# Fitting an Antibody to a Helical Site on a DUF86 Domain-Containing Protein

A site that mixes hydrophobic and charged side chains poses two problems at once. A binder must cover the nonpolar surface, and it must also find partners for the polar groups that it takes out of water. The DUF86 domain-containing protein from Chloroflexota presents such a site, built mostly from helices, with a short loop alongside. The binder is an antibody Fv of 226 residues.

Target sequence: MKSTTKLLHDMLNAIEAIEIYALLSYDVFLADEKTQDAIMYNLIILGEAANQISDDFQTKYPEIPWSSIIGTRNIIIHGYDQVKLQIVWDIIEKNLKLLKVDLFKIIHSND

Starting design: VH: QVQLVQSGAEVKKPGASVKVSCKASGYTITDFDIHWVRQAPGQGLEWMGYINPKKGTTKYNEKFKGKATMTSDTSASTAYMELSSLRSDDTAVYYCARAGNIIRALAYWGQGTTVTVSS VL: DIVMTQSPSTLSASVGDRVTITCKASQSVSYRVAWYQQKPGKAPKLLISDAANLESGVPSRFSGSGSGTEFTLTISSLQPDDFATYFCQQLFGYPSTFGQGTKLEIK

Predicted structure:
Amino acid sequence: MKSTTKLLHDMLNAIEAIEIYALLSYDVFLADEKTQDAIMYNLIILGEAANQISDDFQTKYPEIPWSSIIGTRNIIIHGYDQVKLQIVWDIIEKNLKLLKVDLFKIIHSND
Amino acid sequence: QVQLVQSGAEVKKPGASVKVSCKASGYTITDFDIHWVRQAPGQGLEWMGYINPKKGTTKYNEKFKGKATMTSDTSASTAYMELSSLRSDDTAVYYCARAGNIIRALAYWGQGTTVTVSS
Amino acid sequence: DIVMTQSPSTLSASVGDRVTITCKASQSVSYRVAWYQQKPGKAPKLLISDAANLESGVPSRFSGSGSGTEFTLTISSLQPDDFATYFCQQLFGYPSTFGQGTKLEIK
Repeated sequence: MKSTTKLLHDMLNAIEAIEIYALLSYDVFLADEKTQDAIMYNLIILGEAANQISDDFQTKYPEIPWSSIIGTRNIIIHGYDQVKLQIVWDIIEKNLKLLKVDLFKIIHSND
Repeated sequence: QVQLVQSGAEVKKPGASVKVSCKASGYTITDFDIHWVRQAPGQGLEWMGYINPKKGTTKYNEKFKGKATMTSDTSASTAYMELSSLRSDDTAVYYCARAGNIIRALAYWGQGTTVTVSS
Repeated sequence: DIVMTQSPSTLSASVGDRVTITCKASQSVSYRVAWYQQKPGKAPKLLISDAANLESGVPSRFSGSGSGTEFTLTISSLQPDDFATYFCQQLFGYPSTFGQGTKLEIK
């Protein structure tokens, strides 16, 4: 059983890995199945770590989209072979940067 | 395509109850919370609460505790909201909604169910 | 509860105008504000999440900005399809709360 601090760092590490893989353009992303798989794997890790965080802790930080983070993992798992790459790219471009900032704030406020 | 389809309009007398359904398709209903939002005639939007269909857990806006009961049937891919002891000021359109990916904002909405309470 | 106050309540404008709608929160909500468009008889449509993130399929003439307590929705060149009611919503805390709405009418 991982501590909440460890799970929060797992979430951050997954986001940081995705950011490294996504330094390239959308066109490069579309052409590179290894990068696509690496990003999807880290989105699954992000959601798995969020899913292991207790309900009590999630309630303390309702601004974090816990349910939709976990739900996004489930969508990728359920439709891995047909996941729309535009959806994955939209997540990378729009959603992960702010989530990372919020996770940093939470970690520093609890430690 | 993610789609939420709600049950049809209802006309009820004061004191009755009503159960509104919200059928999810295009994803597995247990993957996301289902939110309920109320809009009284000519009024703005009020968040009523959500259900987590996987766990069966709920969170209610305090204004609607005792009035609304949120449930789900995962085998039917359907969420429900029951309103009890109906009064004329319960007349409204009731929406179900789901958040987008990795956001809290409500990206997917049902078409709404009009509940009219009149004597 | 966190109160979201929209201004103006009603806005009259012409096609091609630049319009701005403001939403003020009674306490800081960080970036956790969404904007919705609603037409009569229809469900709300998400335009903007997290203050500034444009939803897929929403025209680029829509933009959002702000953090903390003050947020804006801007339409850079108003089109006929944009005459509707607009709502902000805070998604920082529970209960989640909406502004009272801004009705955008044709002049």

Residues are numbered sequentially along each chain, without a standard antibody scheme. All structures and effects described here are computed, and none has been confirmed by experiment. Each variant is built on, and compared with, the best design so far, called the reference.

## The light-chain edge and the heavy-chain contacts

The first variant combines heavy-chain p.Gly100Ser + light-chain p.Phe92His. The glycine only grazes target Ser68, while the phenylalanine rests against target Glu63. Predicted affinity declines from the reference, and the starting design is kept.

Serine still makes only marginal contact with Ser68, and histidine just brushes target Pro62 and Glu63. Light-chain Ser56 also loses its hydrogen bond to target Asp90. Poorer packing by the smaller, more polar ring is a plausible cause, but the two mutations cannot be separated.

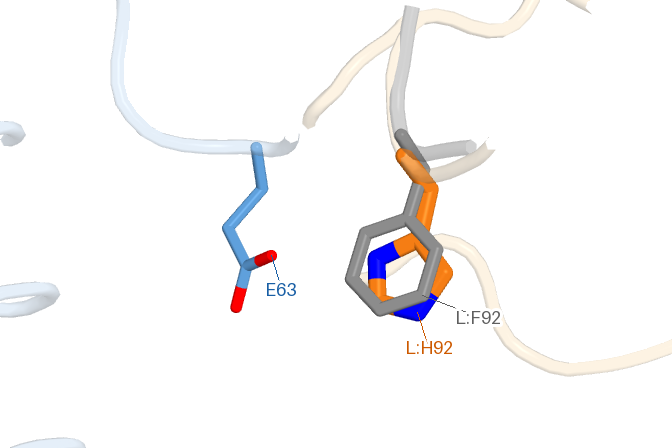
Light-chain p.Phe92His beside target Glu63, with the old side chain in gray, the new one in orange and the target in blue. Only one of the repeated predictions is pictured each time, with dashes for its possible hydrogen bonds; the description keeps to bonds found in a majority of the models.

Heavy-chain p.Ile102Phe alters a CDR-H3 residue that lies against target Ile69, Thr72, Ile91 and Asn95, with backbone hydrogen bonds to Ser68 and Thr72. Owing to this mutation, the complex is predicted to strengthen, and the variant becomes the reference.

Phenylalanine keeps those packing partners and also reaches target Leu46, Leu96 and Leu99. The hydrogen bond to Thr72 disappears, as does the one from light-chain Ser56 to target Asp90. A longer hydrophobic side chain, without isoleucine's branch next to the backbone, probably fits this leucine-lined pocket better.

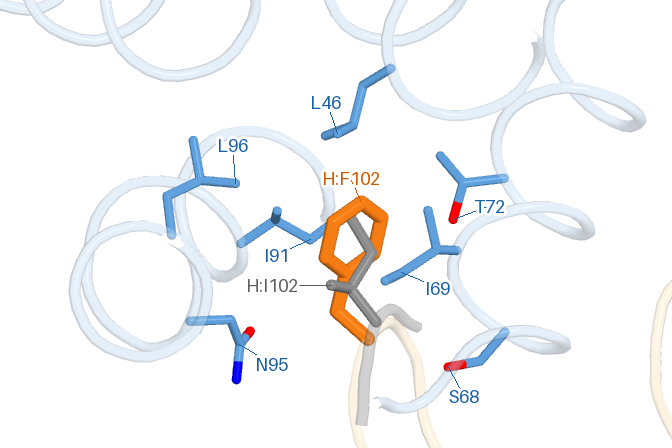
Heavy-chain p.Ile102Phe among target Leu46, Ser68, Ile69, Thr72, Ile91, Asn95 and Leu96.

Heavy-chain p.Asp33Pro replaces a CDR-H1 aspartate that hydrogen-bonds to target Ser67. If the binder takes on this mutation, its predicted engagement with the target is preserved, and the reference stands.

Proline settles against Ser67 without the hydrogen bond. That bond may be worth little when water can supply an equivalent, or the new packing may compensate.

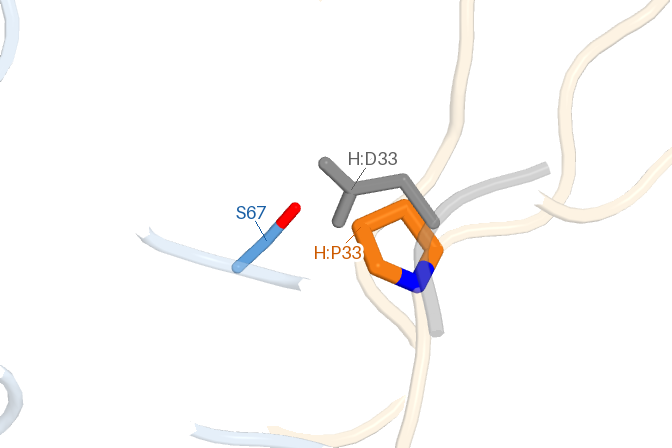
Heavy-chain p.Asp33Pro next to target Ser67.

## Around target Glu63, Leu98 and Asp102

Light-chain p.Asp50Leu changes a CDR-L2 residue that touches target Leu98. Due to this mutation, the modelled interaction is undermined, so aspartate stays.

Leucine touches Leu98 too, but gains no new partner. Meanwhile heavy-chain Arg104 loses its packing against target Glu63, and light-chain Tyr31 its packing against target Asp102. Pairing one leucine with another seems to cost more in disturbed neighbors than it returns.

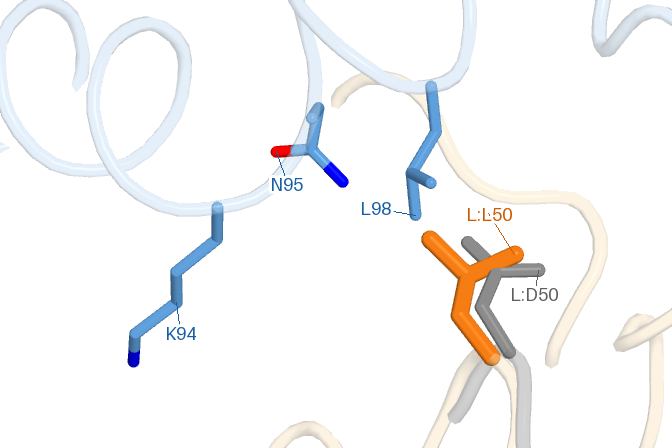
Light-chain p.Asp50Leu with target Lys94, Asn95 and Leu98.

Light-chain p.Ser30Arg + p.Arg32Tyr moves a positive charge along CDR-L1. Ser30 has no lasting target contact. Arg32 lies against target Glu63, hydrogen-bonds to its backbone and forms a salt bridge with target Asp102. Predicted affinity falls far below the reference, and the pair is discarded.

Arg30 makes its own salt bridge with Asp102, but sits against the positively charged target Lys105. Tyr32 hydrogen-bonds to Asp102 and loses the bond to the Glu63 backbone. Charge repulsion and the missing backbone bond may both contribute.

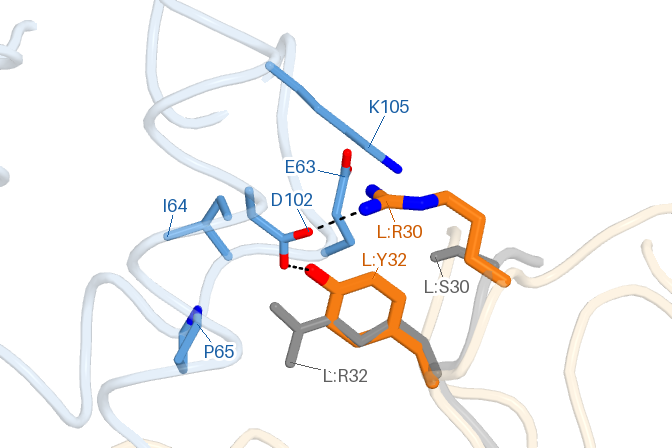
Light-chain p.Ser30Arg + p.Arg32Tyr near target Glu63, Ile64, Pro65, Asp102 and Lys105.

The next variant is heavy-chain p.Asn101Tyr + light-chain p.Arg32Tyr. In the reference, the asparagine touches target Ile87 and Ile91, and the arginine links target Glu63 and Asp102. Owing to this pair, the complex is expected to weaken, and the reference is unchanged.

Heavy-chain Tyr101 adds contacts with target Thr72 and Ile75. Light-chain Tyr32 again trades the salt bridge and the backbone bond for a hydrogen bond to Asp102. The polar losses are a possible cause, though this variant alone cannot apportion the effect.

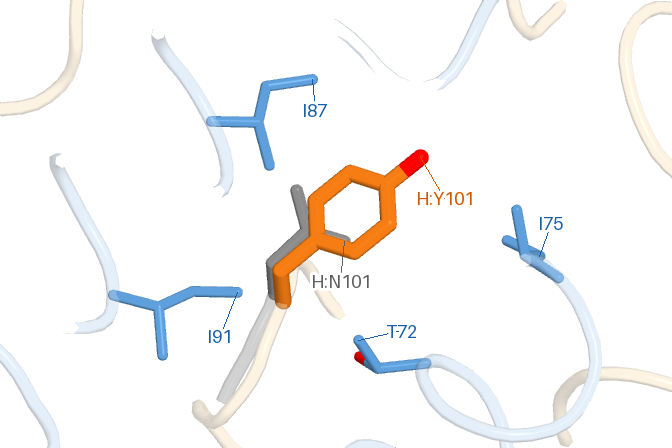
Heavy-chain p.Asn101Tyr with target Thr72, Ile75, Ile87 and Ile91.

Light-chain p.Tyr31Arg replaces a tyrosine that lies across target Leu98 and Asp102, hydrogen-bonding to Asp102 and to the Leu98 backbone. With this mutation, engagement is predicted to be preserved, and the reference keeps tyrosine.

Arginine retains only the packing against Leu98 and forms no salt bridge. The contacts do not explain why these losses are tolerated.

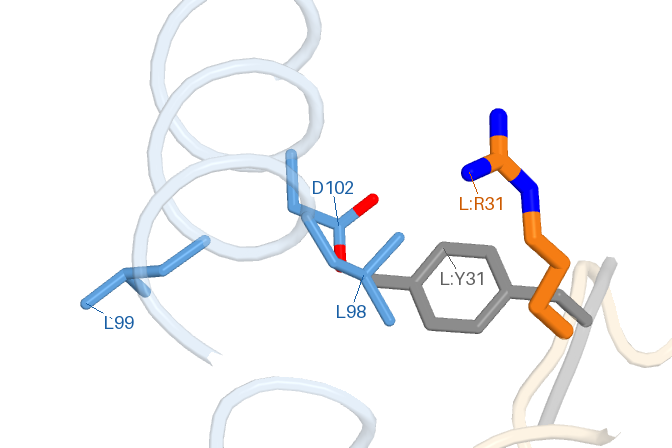
Light-chain p.Tyr31Arg beside target Leu98, Leu99 and Asp102.

Light-chain p.Asn53Asp + p.Phe92Trp alters two residues that bond to the target's main chain. Asn53 touches target Lys94 and hydrogen-bonds to its backbone. Phe92 touches target Glu63 and, in the current reference, shares a backbone-to-backbone hydrogen bond with it. Due to these mutations, the computed interaction is severely undermined, and neither is kept.

Asp53 only skims target Lys94 and Leu98, probably because a carboxylate cannot donate a hydrogen bond as an amide does. Trp92 still meets Glu63 but loses its backbone bond. Either loss, or both, could account for the decline.

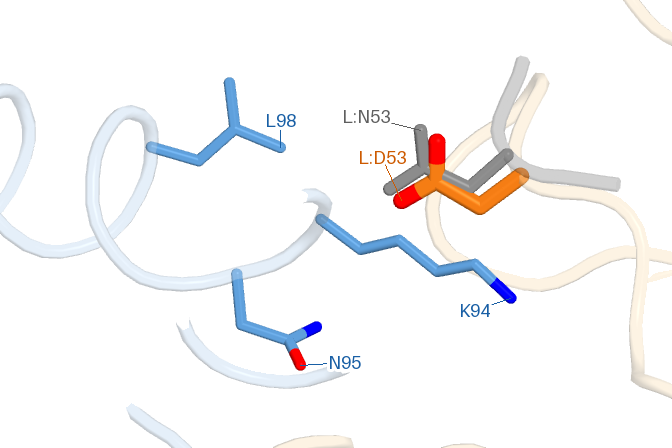
Light-chain p.Asn53Asp near target Lys94, Asn95 and Leu98.

Light-chain p.Arg32Tyr + p.Phe92Tyr changes two partners of target Glu63, of which the arginine also pairs with target Asp102. Predicted affinity declines from the reference, which is retained.

Both tyrosines touch Glu63, but neither bonds to its backbone, and a hydrogen bond replaces the Asp102 salt bridge. Every variant containing p.Arg32Tyr has fared worse, which points toward the arginine's importance, although a second mutation is always present.

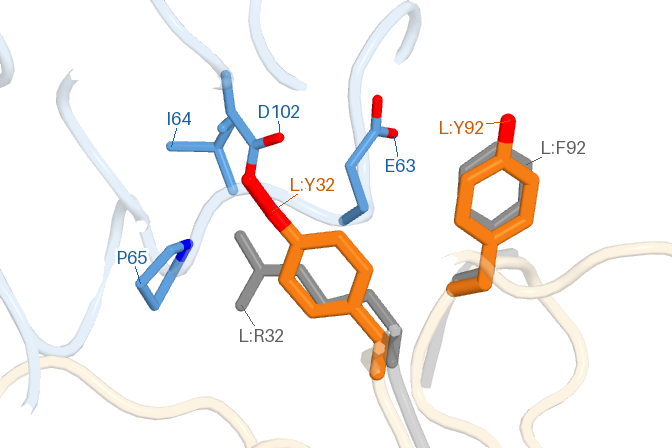
Light-chain p.Arg32Tyr + p.Phe92Tyr with target Glu63, Ile64, Pro65 and Asp102.

Light-chain p.Val33Leu enlarges a CDR-L1 residue with no persistent target contact. The complex is predicted to stay as stable as before, and valine is kept.

Leucine also stays clear of the target, so the extra carbon is presumably accommodated within the antibody.

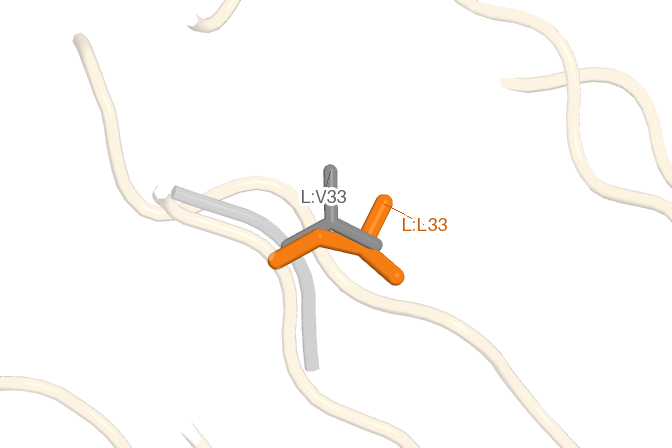
Light-chain p.Val33Leu, with no target residue near enough to be drawn.

## The helical face beneath the heavy chain

Heavy-chain p.Asn101Tyr now appears alone, replacing the asparagine that touches target Ile87 and Ile91. If the binder takes on this mutation, its engagement is predicted to be enhanced. The new reference carries heavy-chain p.Asn101Tyr + p.Ile102Phe.

The ring spans target Thr72, Ile75, Ile87 and Ile91, and probably covers this largely nonpolar patch better than a small amide can. Heavy-chain Asp31 gains contact with target Ile75, while heavy-chain Arg104 loses packing against target Pro62. Because the tyrosine helps by itself, the decline of the earlier pair can now be traced to light-chain p.Arg32Tyr.

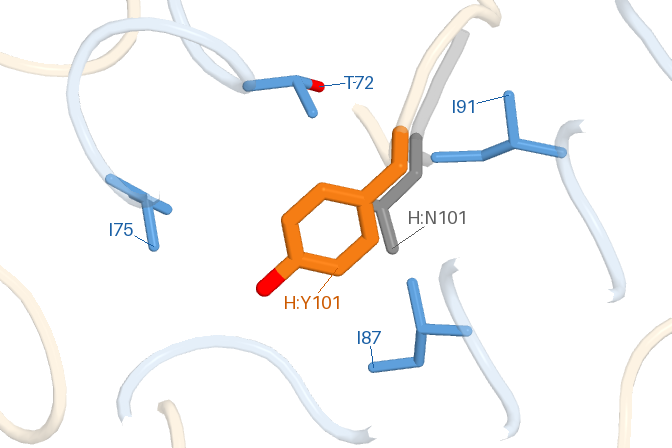
Heavy-chain p.Asn101Tyr facing target Thr72, Ile75, Ile87 and Ile91.

Heavy-chain p.Phe102Met removes the pocket ring, whose partners now include target Leu43, Leu46, Leu96 and Leu99. The modelled strength of the interaction is essentially undisturbed, and phenylalanine remains.

Methionine touches only target Ile69, Thr72, Ile91 and Asn95, and the backbone bond to Ser68 is lost. These contacts do not account for the tie. A flexible, unbranched chain may adapt well to the pocket, so reaching the leucines need not be the source of phenylalanine's earlier gain.

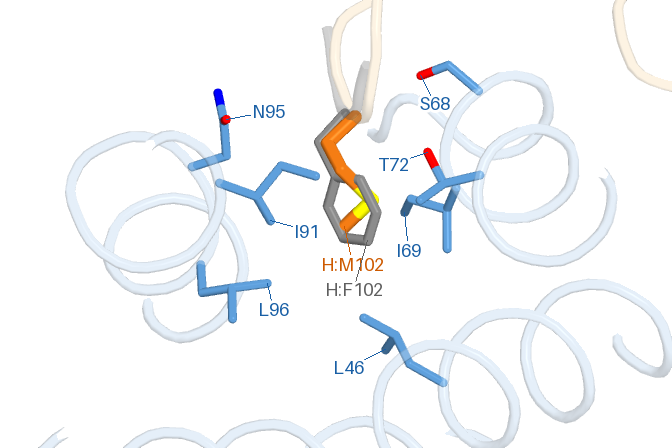
Heavy-chain p.Phe102Met among target Leu46, Ser68, Ile69, Thr72, Ile91, Asn95 and Leu96.

Heavy-chain p.Phe32Tyr + light-chain p.Tyr94Pro changes two aromatic residues. The phenylalanine lies over target Ser68, Gly71 and Ile75, and the tyrosine leans on target Pro62. Predicted affinity drops steeply from the reference, and both mutations are set aside.

Heavy-chain Tyr32 keeps its packing and adds hydrogen bonds to target Ser68 and Thr72. Light-chain Pro94 has no stable target contact, and light-chain Phe92 loses its backbone bond to target Glu63. Proline may reshape CDR-L3, though a cost of burying the new hydroxyl cannot be excluded.

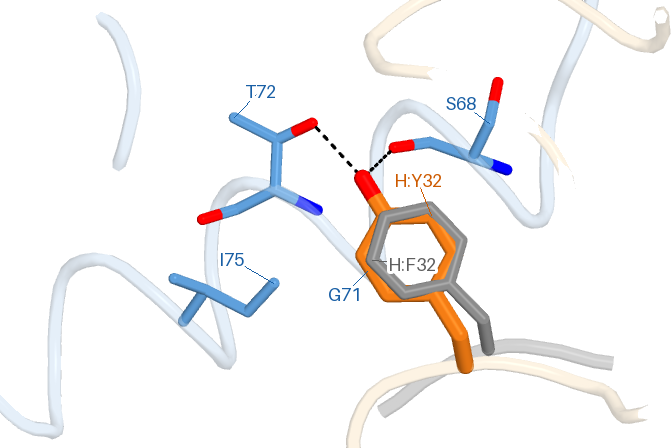
Heavy-chain p.Phe32Tyr over target Ser68, Gly71, Thr72 and Ile75.

Heavy-chain p.Tyr101Leu puts an aliphatic side chain where the ring meets target Thr72, Ile75, Ile87 and Ile91. Owing to this mutation, the complex is predicted to weaken, so tyrosine stays.

Leucine reaches only Thr72 and Ile91, and heavy-chain Asp31 loses contact with target Ile75. Hydrophobicity alone appears insufficient here, and the breadth of the ring probably matters.

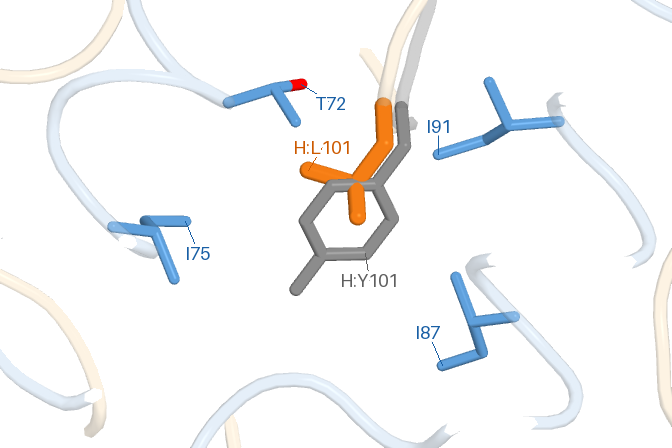
Heavy-chain p.Tyr101Leu with target Thr72, Ile75, Ile87 and Ile91.

Heavy-chain p.Phe102Tyr + p.Ile103Thr introduces two hydroxyl groups into CDR-H3. Phe102 occupies the pocket, while Ile103 meets the target only through a backbone hydrogen bond to Ser68. If the binder takes on both, its engagement is expected to be enhanced, and this variant becomes the reference.

Tyr102 keeps all the pocket contacts and gains a hydrogen bond from its backbone to target Asn95. Thr103 preserves the Ser68 bond, while light-chain Tyr31 loses its bond to the backbone of target Leu98. The new bond may help, as may a more polar residue at heavy-chain position 103, but neither mutation is tested alone.

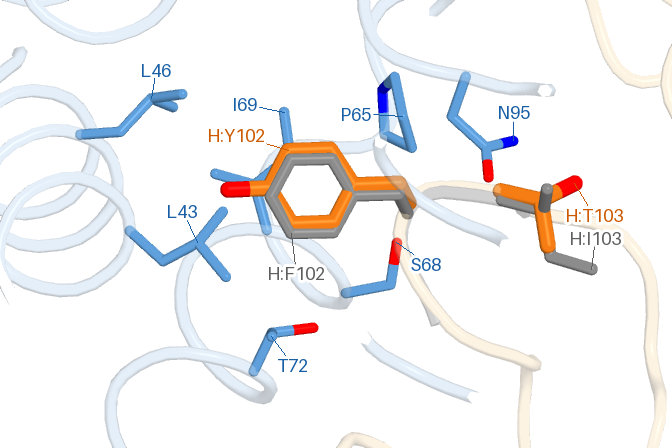
Heavy-chain p.Phe102Tyr + p.Ile103Thr with target Leu43, Leu46, Pro65, Ser68, Ile69, Thr72 and Asn95.

## The whole interface

The best design carries heavy-chain p.Asn101Tyr + p.Ile102Tyr + p.Ile103Thr and an unchanged light chain. It is predicted to bind far better than the starting design, and its interface is modelled with confidence.

Final design: VH: QVQLVQSGAEVKKPGASVKVSCKASGYTITDFDIHWVRQAPGQGLEWMGYINPKKGTTKYNEKFKGKATMTSDTSASTAYMELSSLRSDDTAVYYCARAGYYTRALAYWGQGTTVTVSS VL: DIVMTQSPSTLSASVGDRVTITCKASQSVSYRVAWYQQKPGKAPKLLISDAANLESGVPSRFSGSGSGTEFTLTISSLQPDDFATYFCQQLFGYPSTFGQGTKLEIK

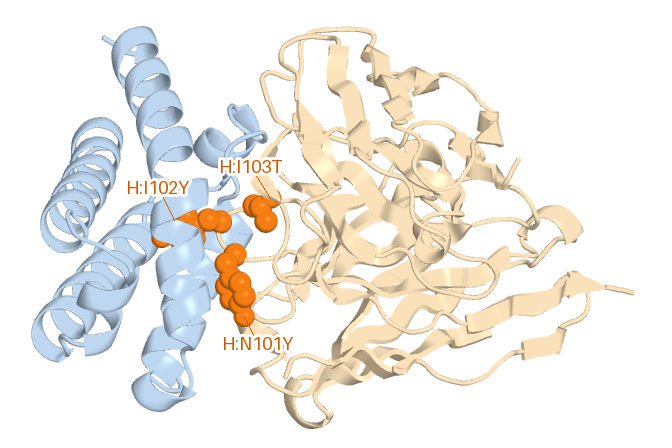
The final complex, with the target in pale blue, the binder in pale orange and the side chains that differ from the start as orange spheres.

The predictions favor large side chains where CDR-H3 meets the target's helices. Heavy-chain position 101 prefers tyrosine to asparagine or leucine, and in the final design it rests on target Ile87 and Ile91. Heavy-chain position 102 suits an aromatic ring in the leucine-lined pocket, though methionine is tolerated. The best combination has tyrosine there and threonine at 103, both bonded through their backbones to target Ser68.

Around this core, the predictions favor keeping the existing contacts, above all light-chain Arg32 between target Glu63 and Asp102. Evidence from paired mutations also supports retaining light-chain Asn53, Phe92 and Tyr94 and heavy-chain Phe32. Heavy-chain position 33 and light-chain positions 31 and 33 tolerate the substitutions tried. The changes to avoid are leucine at light-chain position 50, tyrosine at light-chain position 32 and, less certainly, a positive charge beside target Lys105 or anything that breaks the bonds to the backbones of target Glu63 and Lys94.